User: A phenylalanine sits exposed on a helix of my target, the lactose-specific EIIA component of the PTS system. How does my nanobody sit around it?

Target: MNREEMTLLGFEIVAYAGDARSKLLEALKAAENGDFAKADSLVVEAGSCIAEAHSSQTGMLAREASGEELPYSVTMMHGQDHLMTTILLKDVIHHLIELYKRGAK

Starting nanobody: QLQLVESGGGLVQAGGSMRLSCAASGSVAKYVMGWHRQAPGKQRELVAAIAGGYTLYDDSVKGRFTISRDNTKNTVYLQMNSLKVEDTAVYYCARIEPKGDLTRYWGQGTQVTVSS

Modelled complex:
């Protein structure tokens, strides 16, 4: 795998993680407005985006574990950062939506 | 089998604009789609890529070129503004397979010639 290929893989992870983050933030806006069905649907969609990004990351980790030497790419490092912070947001989002549900009552 | 057909190339004066189109026979929505170019005597290089709502540009074209796509038409575009003689190349559309394999499907290319 050359540096351009690593950069494109990193870009793929950035894109999927970024799409997921945008959906999670939109879900919070929907929950703030009382549209909890829309909020829940957006969280499900975000989960699919995270799964795509995580699959790409897992594939790269498997190649490294099998002895392939992977080149450094700033875009790949950025992709990992986006993925991890987006996963954190997904882990806490149900609590945030619950707070909006309680506040709407 | 996936087919990618580029169009819109030709001759243009430096400082001019041109829009390339890439018609795909299959979906572009869930893939990294890219434009690459190959100048005479050089290796093929990435110019721009699009995936989801995100774009990536080579530094040499940033601010001048814009990649976009229409998922309902399975078409990818490259708007090229402020063209320079250095942009002269054959431009290729690519669909890049996800998940670390990076297998690329290429079109046949379209020539862009920028005259001074």

Advisor: That is target F11, and binder V32, A49, A51, Y54 and L56 gather around it. Nearby, binder L46 and I96 meet target L8, while CDR3 reaches the target's E4, E5, E12, E52 and R63. Numbering runs sequentially along each chain, without an antibody scheme. Every structure and effect here comes from computational prediction, not measurement.

User: Does the G52R variant bind more tightly than the starting nanobody?

Advisor: G52, in CDR2, only grazes target D19. Yes, the variant is predicted to bind more tightly. The arginine lies against target A15, Y16 and D19 and forms a salt bridge with D19, probably supplying reach and charge that glycine lacks. This becomes the parent sequence, the best so far and the basis for further swaps.

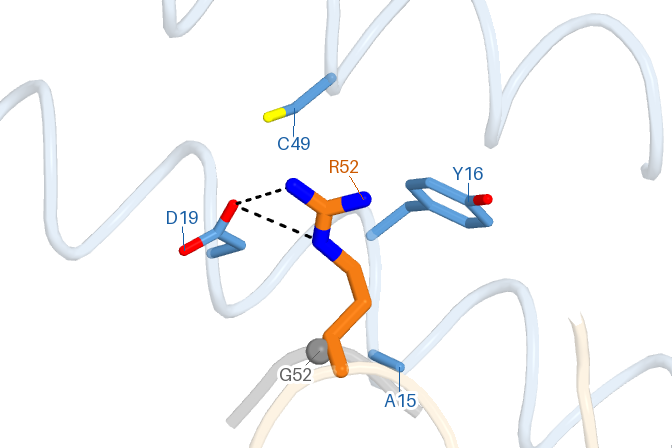
G52R beside target A15, Y16 and D19, with the old side chain gray, the new one orange and target residues blue. Here and below, any dashes link polar atoms that lie close in one sampled model; the description keeps to bonds found in a majority of the models.

User: Does A49Y together with P98Y weaken binding?

Advisor: A49 in CDR2 rests on target F11, and P98 in CDR3 on target E12. Yes, predicted binding falls sharply. The variant cannot be placed reliably on the target, so its contacts are unknown. Either tyrosine might be too bulky, but their effects cannot be separated.

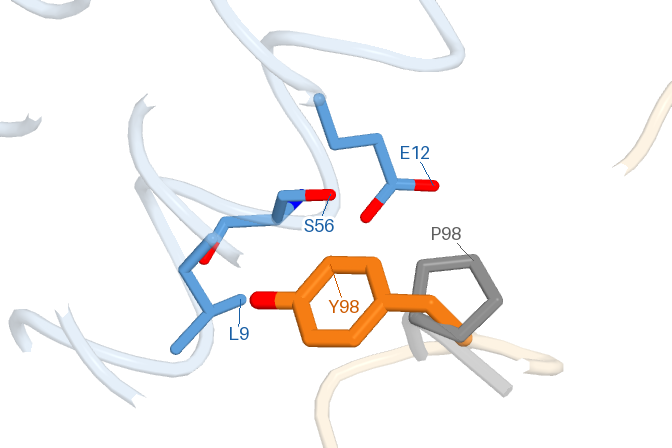
P98Y with target L9, E12 and S56.

User: What's the verdict on Y54H with G100L?

Advisor: Y54 in CDR2 covers target F11, V14, A15 and G18, while G100 in CDR3 brushes target G59 and R63. The prediction is unfavourable, with weaker binding. Histidine keeps only F11 and A15, and leucine finds no stable partner. Reduced coverage or an exposed greasy side chain could be responsible.

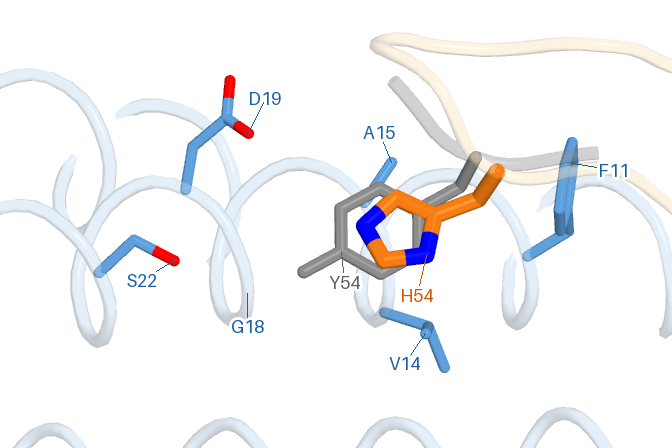
Y54H with target F11, V14, A15 and G18.

User: Would Y54S plus I96F help or hurt the interaction?

Advisor: Y54 spans that same helical patch, and I96 in CDR3 touches target L8. Neither, really: modelled binding is similar, so the parent sequence stays. Serine retains just target F11, phenylalanine still meets L8, and binder R52 loses target A15. The tyrosine may be dispensable, or the swaps may offset each other.

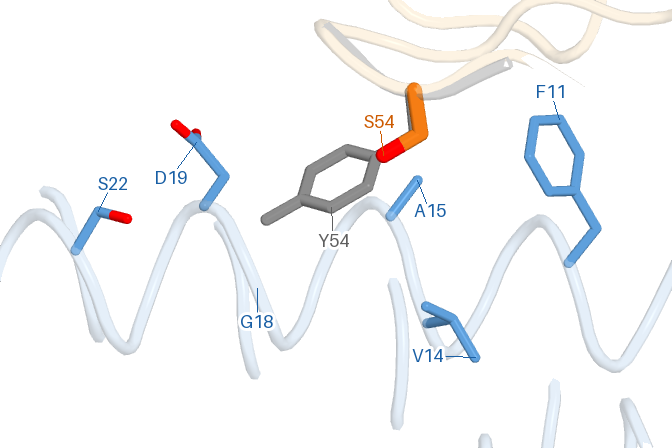
Y54S near target F11, V14, A15 and G18.

User: I only have budget for variants that improve binding. Does Y54W qualify?

Advisor: It replaces the ring lying over target F11, V14, A15 and G18. It doesn't qualify; predicted binding is flat. Tryptophan gives up V14 but hydrogen-bonds to the target backbone at A15, apparently an even trade.

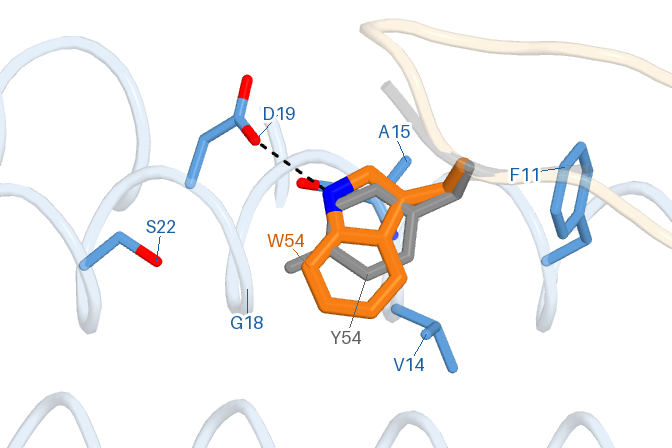
Y54W alongside target F11, A15 and G18.

User: Does the A51R variant bind more tightly than the parent sequence?

Advisor: A51, in CDR2, sits against target F11. No; binding is expected to be far weaker. No dependable arrangement of the complex emerges to explain it. One possibility is that a positive charge is costly to bury beside the target's aromatic ring, especially next to binder R52.

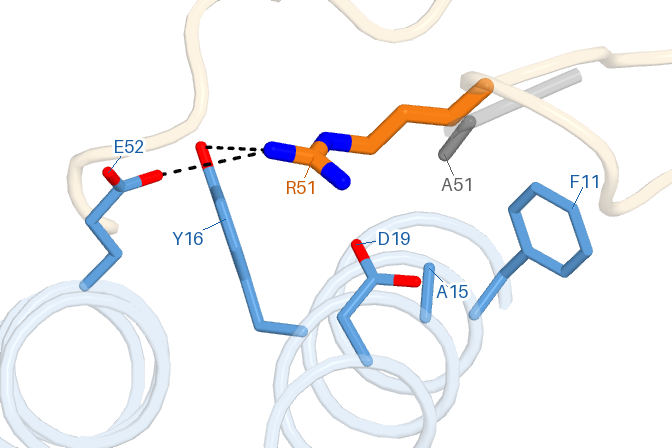
A51R with target F11, A15, Y16 and D19.

User: Does P98G weaken binding?

Advisor: The proline leans on target E12. No, binding looks unaffected in the prediction. The glycine backbone hydrogen-bonds to target S56, and binder R104 gains a salt bridge with target E5, while binder R52 slips off target A15. A more flexible loop may simply exchange some contacts for others.

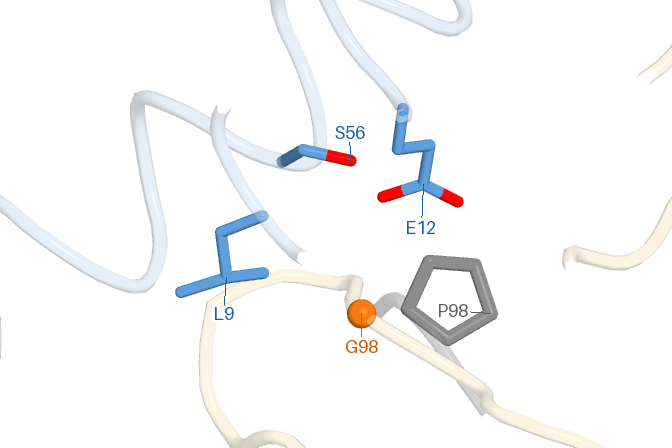
P98G near target L9, E12 and S56.

User: What's the verdict on I50K?

Advisor: I50, in CDR2, hardly reaches target F11. Unfavourable, with weaker computed binding. Lysine makes equally faint contact, so the interface doesn't explain the loss. Isoleucine may instead support the nanobody's own structure, positioning its neighbours around the target ring.

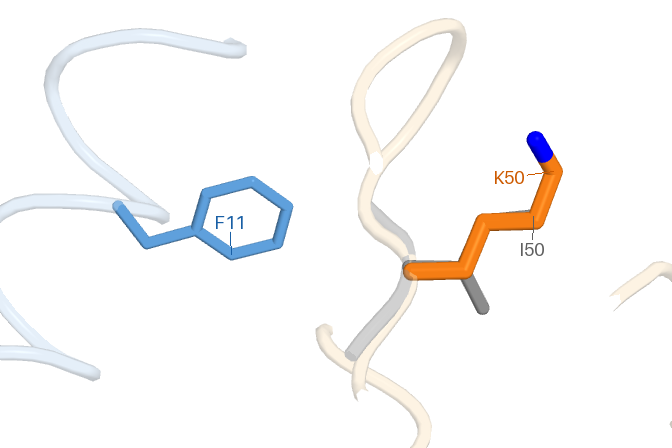
I50K and target F11.

User: Would V32N help or hurt?

Advisor: V32, in CDR1, nestles against target F11 and E12. The swap is predicted to hurt. Asparagine keeps only F11, binder K30 loses its backbone hydrogen bond to target Y16, and binder R52 leaves target A15. Binder L102 also shifts from target L9 to L8. A polar amide probably suits this greasy spot less well than valine.

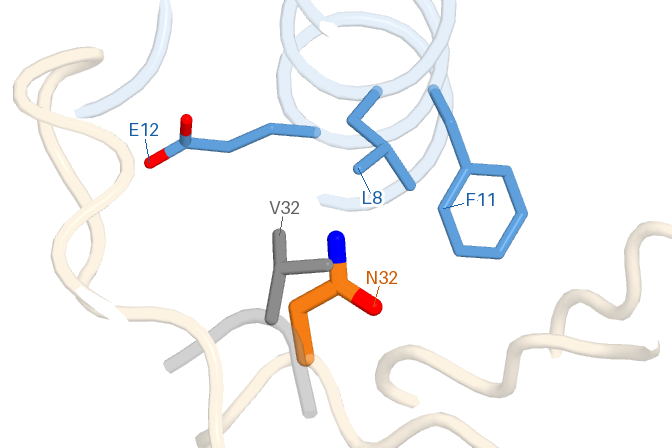
V32N with target L8, F11 and E12.

User: Does L102V with R104Y earn a place in my budget?

Advisor: Both are in CDR3, where L102 touches target E5 and L9 and R104 forms a salt bridge with target E4. It qualifies; predicted binding goes up greatly. Valine keeps E5, while tyrosine hydrogen-bonds to E4 and covers target L8. Binder P98 gains target L8 and L9, and binder K99 gains target S56. The loop seems to settle more snugly, though neither swap can take the credit alone. Both join G52R in the parent sequence.

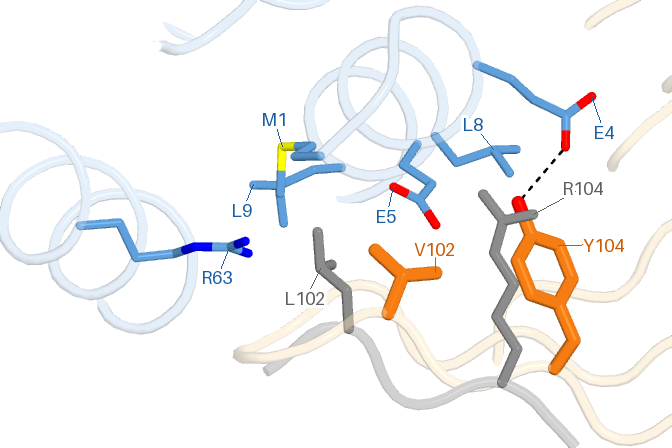
R104Y and L102V with target E4, E5, L8 and L9.

User: Does the K99G variant bind more tightly than this new parent sequence?

Advisor: K99, in CDR3, pairs its charge with target E52 and lies along target S55 and S56. No; modelled binding is weaker. Glycine merely skims S56, and binder P98 loses target L8. The lysine likely anchors the loop through both its charge and its length.

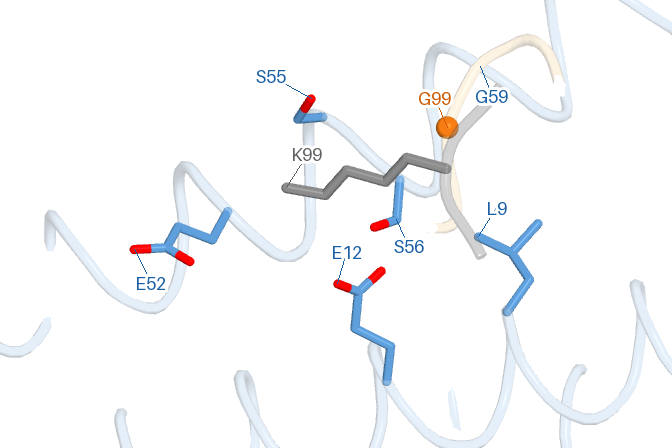
K99G with target E52, S55 and S56.

User: Does Y54H on its own weaken binding?

Advisor: Y54 now contacts target F11, A15 and G18 and hydrogen-bonds to the target backbone at G18 and D19. No, predicted binding looks unaffected. Histidine preserves the packing without those bonds, suggesting they add little. This casts suspicion on G100L in the earlier pair, although the parent sequence differs.

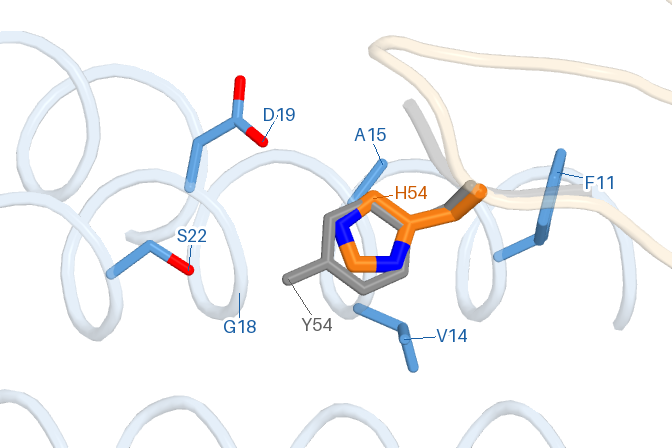
Y54H beside target F11, A15, G18 and D19.

User: What's the verdict on V32Y with V102I?

Advisor: V32 meets target F11 and E12, and V102 meets target E5. Strongly unfavourable, with much weaker predicted binding. Both new side chains keep those partners and add target L8, with tyrosine also hydrogen-bonding to its backbone. However, binder K30, P98 and K99 lose their respective contacts with target Y16, L8 and S56. Added bulk may wedge the loops away, though either swap could be at fault.

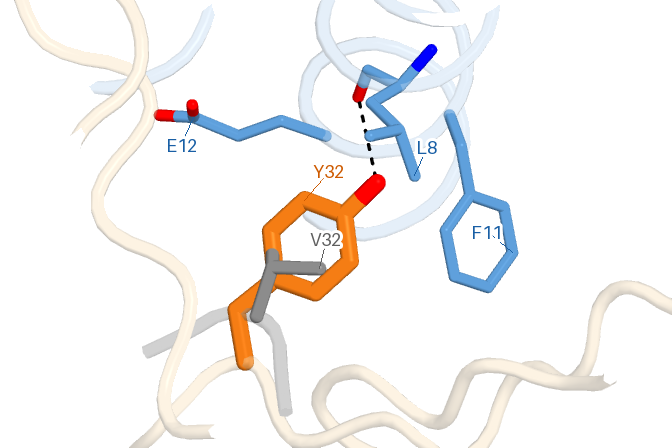
V32Y with target L8, F11 and E12.

User: Would G100T help or hurt?

Advisor: G100 hydrogen-bonds through its backbone to target R63. Neither, really, according to the prediction. Threonine retains that bond, which needs no particular side chain, and binder K99 loses target S56 at no apparent cost.

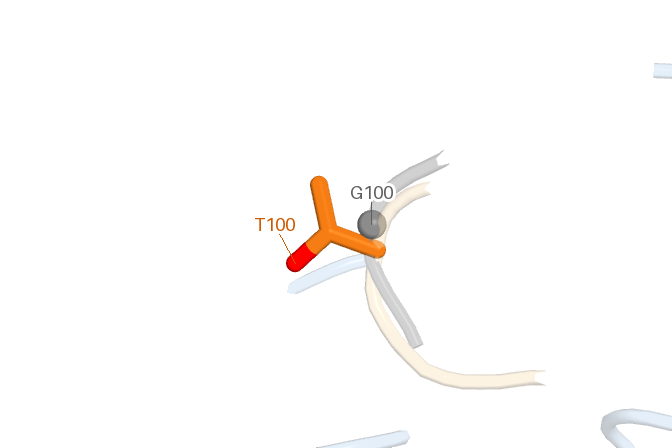
A close view of G100T in the binder.

User: Does L56F qualify as an improvement worth paying for?

Advisor: L56, in CDR2, borders target F11. It doesn't; expected binding goes down. Phenylalanine keeps F11 and adds target T7, so the contacts alone don't account for the drop. A rigid, flat ring may fit here less comfortably than leucine.

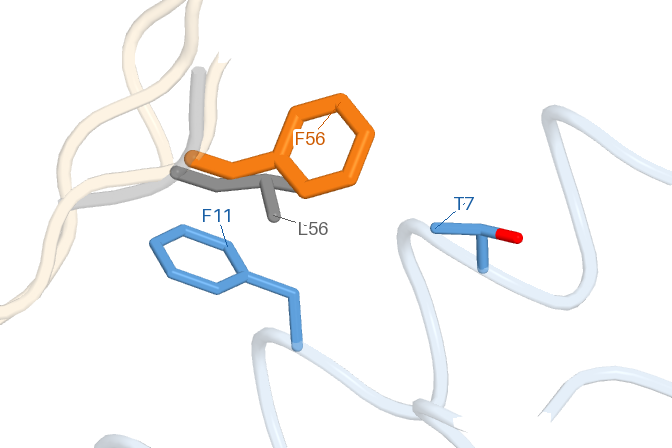
L56F with target T7 and F11.

User: Does the G100K variant bind more tightly than the parent sequence?

Advisor: The glycine's link is again its backbone bond to target R63. No, computed binding is essentially unchanged. Lysine makes no lasting contact with the target, which suggests that the bond is dispensable.

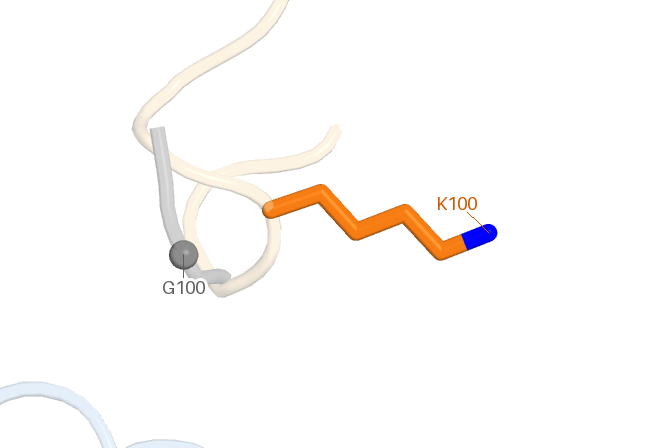
A close view of G100K in the binder.

User: Does A51F weaken binding?

Advisor: The alanine touches only target F11. No, the swap strengthens predicted binding. Phenylalanine extends across target F11, E12, A15 and Y16, although binder K30 loses its backbone bond to Y16. The ring probably fills space that alanine leaves empty, so arginine's trouble here looks like charge or shape more than size. A51F enters the parent sequence.

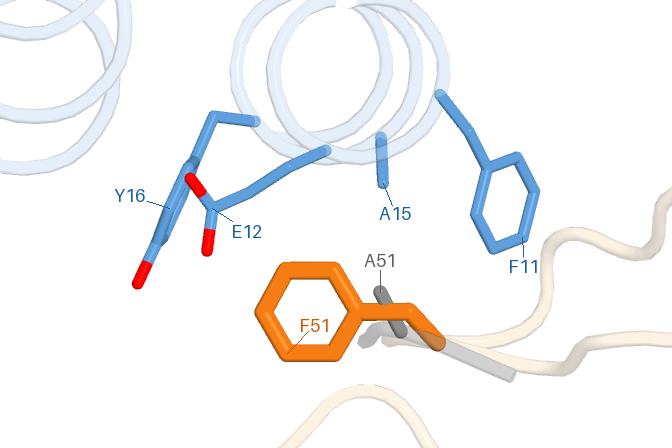
A51F with target F11, E12, A15 and Y16.

User: What's the verdict on Y54P?

Advisor: Y54 still lies on target F11, A15 and G18, with hydrogen bonds to the backbone of G18 and D19. Neutral. Predicted binding is unchanged, so tyrosine stays. Proline keeps F11 and A15, and binder R52 picks up target A15. Modest packing seems sufficient at this position.

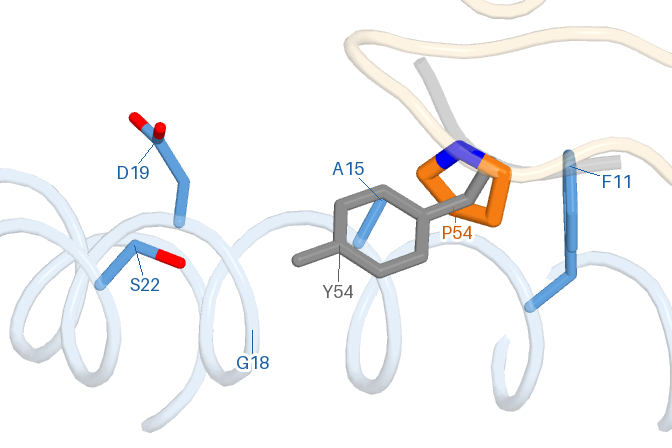
Y54P near target F11, A15, G18 and D19.

User: Which variant ranks highest overall?

Advisor: The one carrying A51F, G52R, L102V and R104Y. It is predicted to bind far better than the starting nanobody, and its interface is modelled with confidence.

Its sequence: QLQLVESGGGLVQAGGSMRLSCAASGSVAKYVMGWHRQAPGKQRELVAAIFRGYTLYDDSVKGRFTISRDNTKNTVYLQMNSLKVEDTAVYYCARIEPKGDVTYYWGQGTQVTVSS

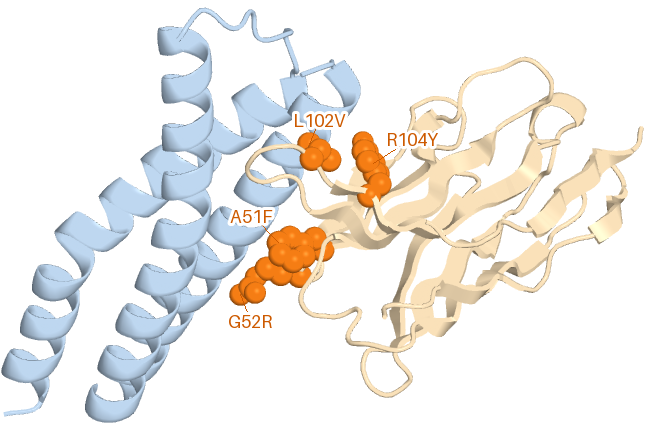
The whole complex, with the target pale blue, the binder pale orange and side chains that differ from the start as orange spheres.

User: What does this target want from a binder?

Advisor: The predictions favour a closely fitted, nonpolar surround for target F11: valine at binder position 32, alanine at 49, leucine at 56 and a phenylalanine at 51 that also reaches target A15 and Y16. Around that core they favour positive side chains with acidic partners, binder R52 for target D19 and binder K99 for target E52. In CDR3 they prefer compact V102 together with aromatic Y104, which bonds to target E4 and joins binder I96 and P98 over target L8.

Binder position 54 accepts varied side chains, and position 100 tolerates threonine or lysine, all without predicted gain. The predictions argue against positive charge at binder 50 or 51, asparagine at 32, phenylalanine at 56 and removing the lysine side chain at 99. Tyrosines at 32, 49 and 98 also deserve caution, though each appears only in a paired swap. Extra bulk seems to pay where there is room for it, and touching more of the target does not by itself mean tighter predicted binding.